# An antibody Fv against a DUF433 domain protein

The target is a DUF433 domain-containing protein from Thermodesulfobacteriota. Its site combines two loop segments with neighbouring helices.

Target sequence: MSNPGIAGGRPVIEGTRITVNCIAGYYQLGMSIDEILDSLHHLTPSQVHSALAYYFDHQDEINLDLEEIANIEYWKNQVQSHPEQ

Starting Fv: VH: EVQLVESGGGLVQPGGSLRLSCAASGYTFSNHELHWVRQAPGKGLEWVGMIFPGIGDTRFNPNFKDRFTISADTSKNTAYLQMNSLRAEDTAVYYCATVVGDSLGLDYWGQGTLVTVSS VL: DIQMTQSPSSLSASVGDRVTITCKSSQSIYDIFLLLNFLAWYQQKPGKAPKLLIYWADDLESGVPSRFSGSGSGTDFTLTISSLQPEDFATYYCQQYYSLPETFGQGTKVEIK

Binder residues are labelled VH or VL, and all others are the target's. Numbering is sequential along each chain. All structures and binding effects are computed, not measured, and would need experimental confirmation.

## The loops around R17 and H41

The first variant is VH D102->I/VL D58->S/VL E102->D. VH D102 rests against T16 and R17, VL D58 has no stable partner, and VL E102 lies against H41 and hydrogen-bonds to it. With these changes, predicted association deteriorates sharply. No reliable bound arrangement emerges to show which change is responsible, and the starting Fv remains the working design.

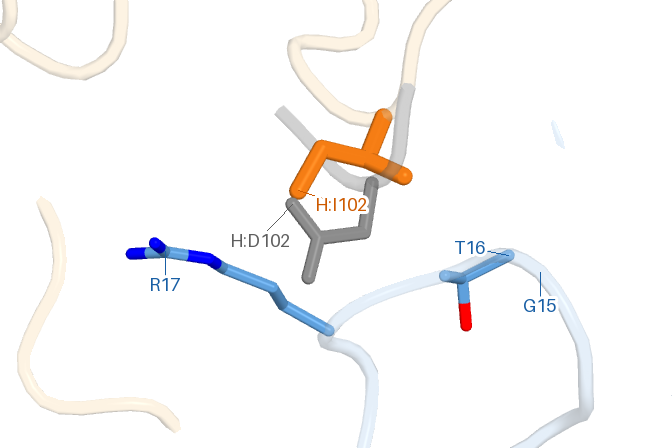
VH D102->I is shown near G15, T16 and R17, with the old side chain gray, the new one orange and target residues blue. Each close-up shows one of several predicted models, with close polar atoms joined by dashes; the text counts only contacts that most of the models share.

VH I55->T alters a side chain that sits against T44. The model says this weakens the interface. Threonine makes no lasting contact, and although VH F52 gains one with L43, that apparently cannot replace the larger, nonpolar isoleucine.

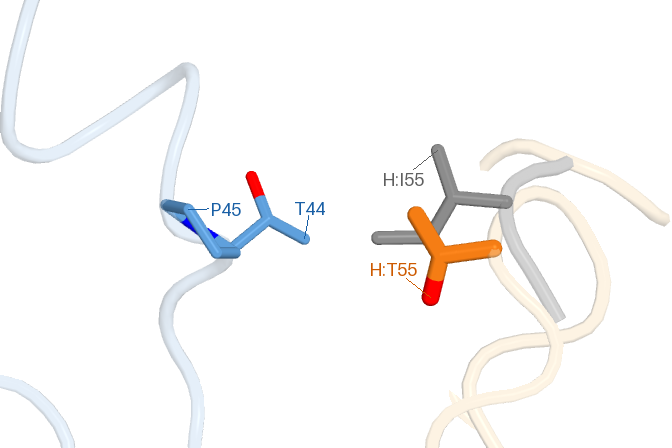
VH I55->T is shown beside T44 and P45.

The next variant is VH D102->G/VL L35->M/VL S99->R. The aspartate contacts T16 and R17, the leucine contacts I69 and E73, and the serine grazes H41. Once these changes are made, the modelled interaction is strengthened, and this becomes the working design. Glycine and methionine touch the target only lightly, whereas VL R99 lies against S39 and hydrogen-bonds to its backbone. Arginine's long reach plausibly helps, though the changes are not separated here.

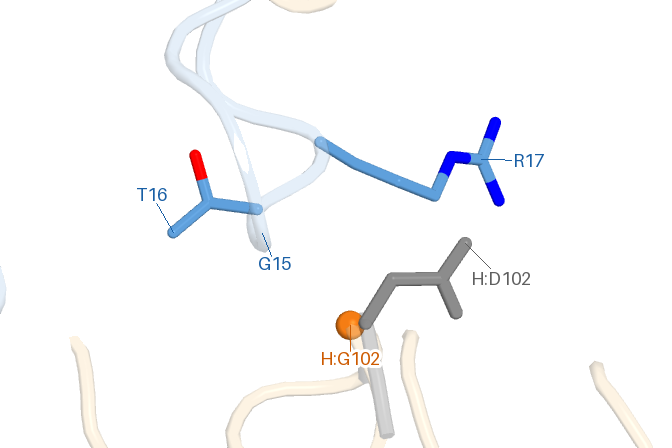
VH D102->G is shown with G15, T16 and R17.

VH R59->T shortens a residue that now only brushes H41 and L43. Predicted binding suffers. Threonine finds no steady partner, VH L104 loses its contact with I18, and VL D59 loses its salt bridge to R17. The arginine may therefore help seat the Fv.

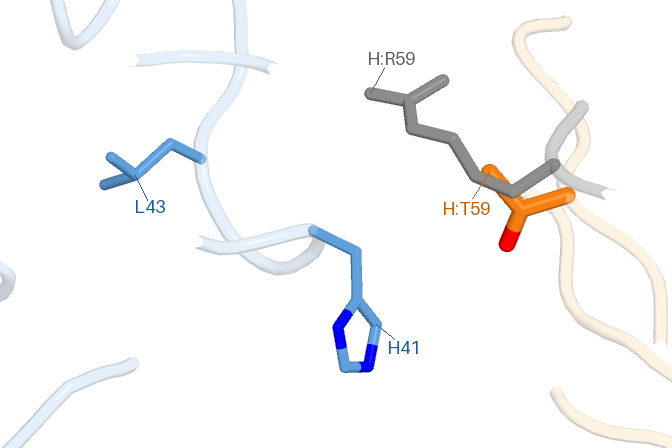
VH R59->T is shown near H41 and L43.

## CDR-L3 and the surrounding contacts

VL R99->P replaces the arginine bonded to the S39 backbone. If it is introduced, the prediction is severe impairment. Proline merely skims H41 and gives up S39. It cannot donate a hydrogen bond, and its ring may also distort the loop.

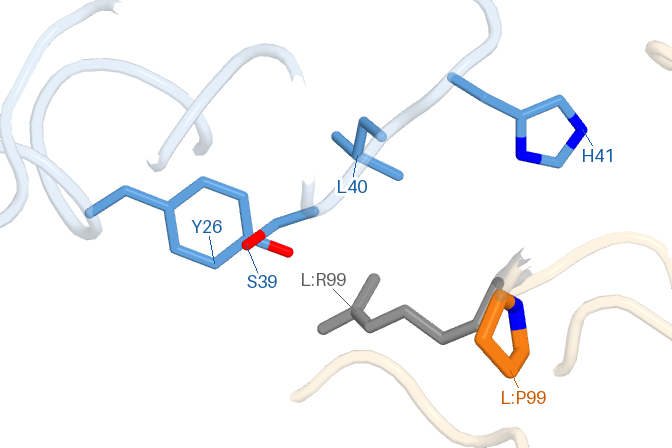
VL R99->P is shown with Y26, S39, L40 and H41.

In VH G101->H/VL D59->E/VL Y98->L, the original glycine grazes G15, the aspartate pairs with R17, and the tyrosine lightly touches Y26, S39 and H41. With these changes, computed association seems to deteriorate. Histidine and glutamate make no stable contact, so the salt bridge disappears despite the conserved charge. Leucine brushes S39 and H41, and VL R99 no longer rests on S39. Either loss could contribute.

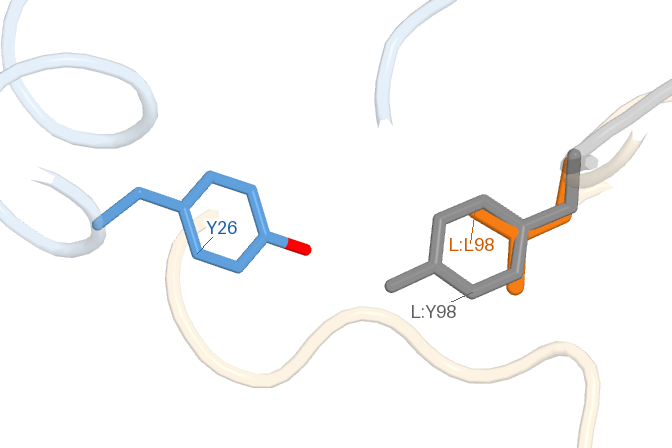
VL Y98->L is shown beside Y26.

VL E102->D, now alone, shortens the acid that contacts and hydrogen-bonds to H41. The model says this greatly weakens the interface. Aspartate keeps the bond but loses the packing, and VL Y97 stops resting on H42, although VL R99 gains a hydrogen bond to Y26. Glutamate's extra methylene probably sets the spacing needed at the two histidines.

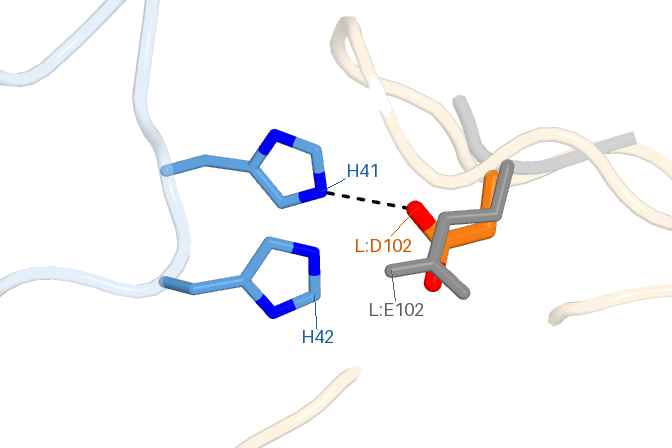
VL E102->D is shown with H41 and H42.

VH F52->L/VH G102->I/VL Y30->R spans three patches. The phenylalanine covers H42 and T44, the glycine skims G15 to R17, and the tyrosine lies against E73, hydrogen-bonding to it and K76. Once these changes are made, the predicted interaction is undermined. Leucine only grazes L43 and T44, isoleucine contacts R17, and arginine forms a salt bridge with E73 near the like-charged K76. Lost aromatic packing may outweigh the new contacts, but the variant does not isolate it.

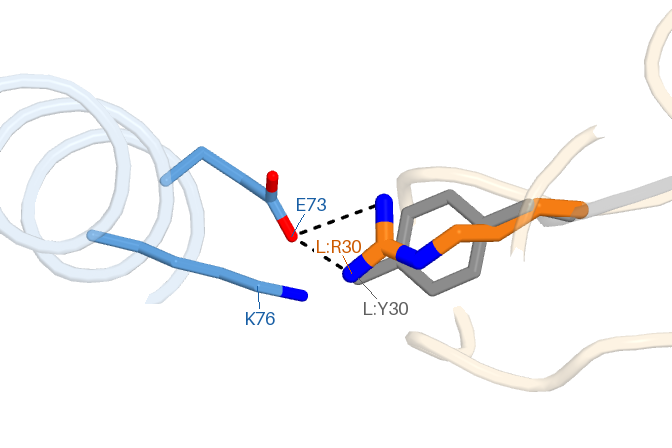
VL Y30->R is shown with E73 and K76.

VL Y98->T removes the ring that lightly touches Y26, S39 and H41. Here, computed binding suffers. The threonine's backbone hydrogen-bonds to H41, but VL R99 again loses its packing against S39. This suggests that the tyrosine helps position its neighbour.

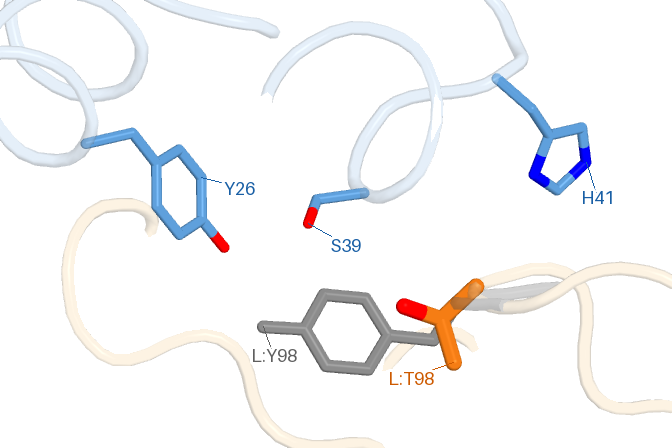
VL Y98->T is shown near Y26, S39 and H41.

## Around H42

VL Y97->W enlarges a residue that lies against H42 and bonds to it through the backbone. If it is introduced, a large impairment is predicted. Tryptophan keeps both interactions, but VH E33 loses its packing against H42. Crowding by the larger ring is possible, though the contacts alone hardly explain so large an effect.

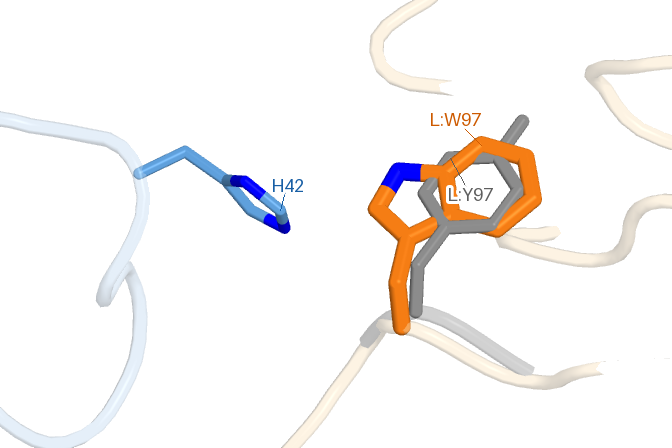
VL Y97->W is shown beside H42.

In VH E33->D/VL Y97->L/VL L100->H, the original glutamate and tyrosine both touch and hydrogen-bond to H42, while the leucine rests on H41. With these changes, modelled association deteriorates severely. No dependable pose results, perhaps because the partners of both histidines are reshaped at once.

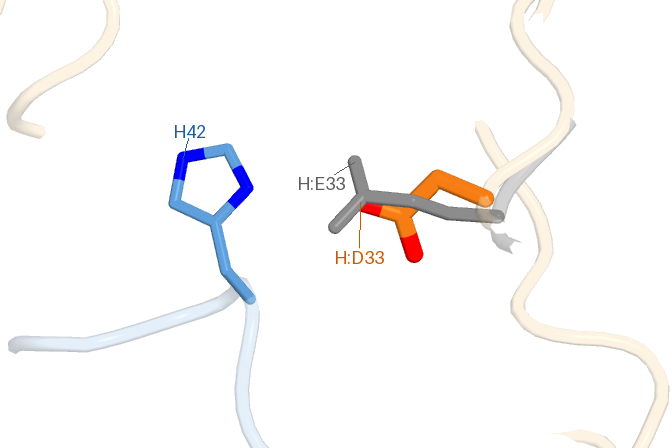
VH E33->D is shown near H42, with the variant laid onto the earlier design's pose.

## The helical face and I18

The next variant is VH E33->R/VL Y30->R/VL F33->H. The glutamate bonds to H42, the tyrosine bonds to E73 and K76, and the phenylalanine nestles among C22, G25, Y26, L29 and L66. The model says the interface becomes far weaker. The Fv cannot be placed with confidence. Charge reversal beside H42 and a polar ring in a largely hydrophobic patch are both plausible causes.

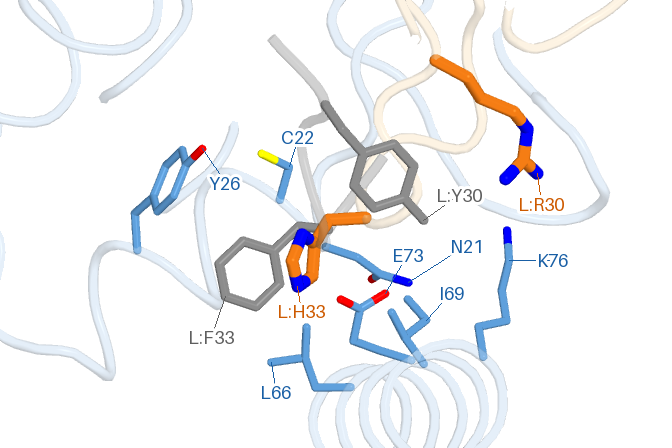
VL F33->H and VL Y30->R are shown with target residues including C22, Y26, L66, E73 and K76.

VL Y30->W/VL D31->V/VL Y98->R replaces, respectively, the hydrogen-bond partner of E73 and K76, that of Y26, and the ring brushing Y26, S39 and H41. Once these changes are made, the computed interaction is undermined. Tryptophan has no steady contact, and valine only skims C22 and Y26. VL R98 bonds to Y26 and the S39 backbone, but VL R99 loses its hold on S39. The new arginine seems to take over existing bonds while those to E73 and K76 go unreplaced.

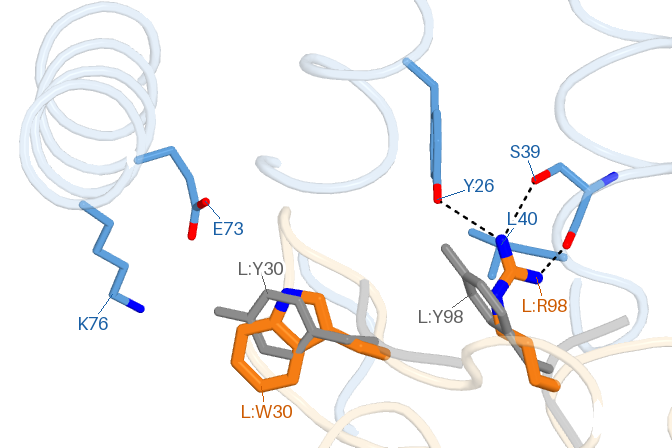
VL Y98->R and VL Y30->W are shown with Y26, S39, L40, E73 and K76.

VH L104->Q alters a leucine that contacts I18 and H42. In this case, predicted binding suffers. Glutamine keeps H42 but loses I18, probably because an amide is a poor partner for isoleucine. A new hydrogen bond from VL R99 to Y26 does not appear to compensate.

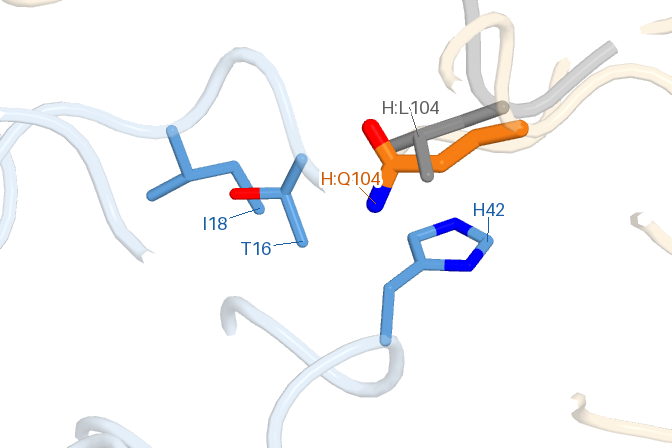
VH L104->Q is shown with T16, I18 and H42.

VL Y30->R, on its own, replaces the tyrosine bonded to E73 and K76. If it is introduced, the prediction is improved binding, and the change joins the working design. Arginine forms a salt bridge with E73, and VL F38 gains contact with I18. The attraction apparently outweighs repulsion from nearby K76, so the earlier losses in variants carrying this change probably stem from its companions.

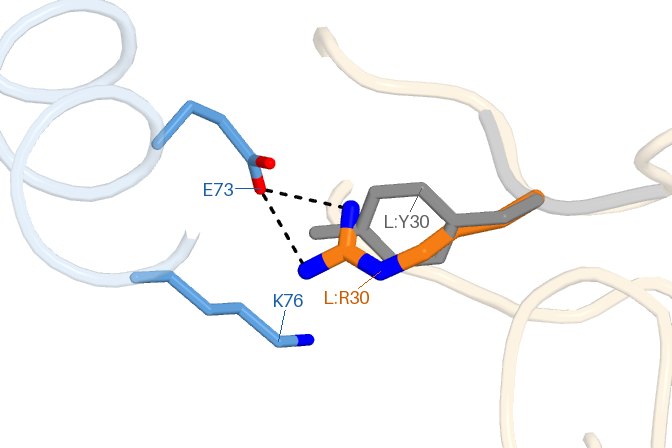
VL Y30->R is shown beside E73 and K76.

## The interface as a whole

The best design carries VH D102->G/VL Y30->R/VL L35->M/VL S99->R. It is predicted to bind far better than the starting Fv, with a confidently modelled interface.

Final Fv: VH: EVQLVESGGGLVQPGGSLRLSCAASGYTFSNHELHWVRQAPGKGLEWVGMIFPGIGDTRFNPNFKDRFTISADTSKNTAYLQMNSLRAEDTAVYYCATVVGGSLGLDYWGQGTLVTVSS VL: DIQMTQSPSSLSASVGDRVTITCKSSQSIRDIFLMLNFLAWYQQKPGKAPKLLIYWADDLESGVPSRFSGSGSGTDFTLTISSLQPEDFATYYCQQYYRLPETFGQGTKVEIK

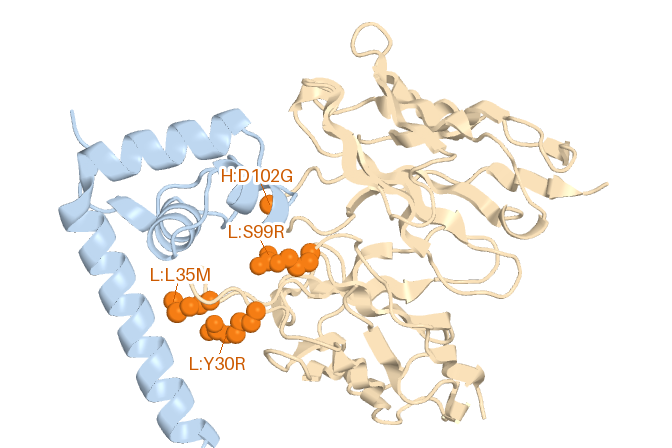
The final complex is shown with the target pale blue, the binder pale orange and side chains that differ from the start as orange spheres.

The predictions favor a close fit around H41 and H42, supplied by glutamates VH E33 and VL E102, aromatics VH F52 and VL Y97, and VL L100, with VH R59 alongside. They favor nonpolar side chains at VH I55, against T44, and VH L104, against I18. The best design also keeps VL F33 in the helical patch and aspartates VL D31 and VL D59 at Y26 and R17, though these are only changed in combination. At the polar contacts, the predictions favor VL R30 for E73 and VL R99 for S39, with VL Y98 retained next to it.

They disfavor shortening or enlarging the histidines' partners, making nonpolar contacts polar, and replacing VL R99 with proline. Near the histidine pair, even a conservative change can carry a large predicted cost.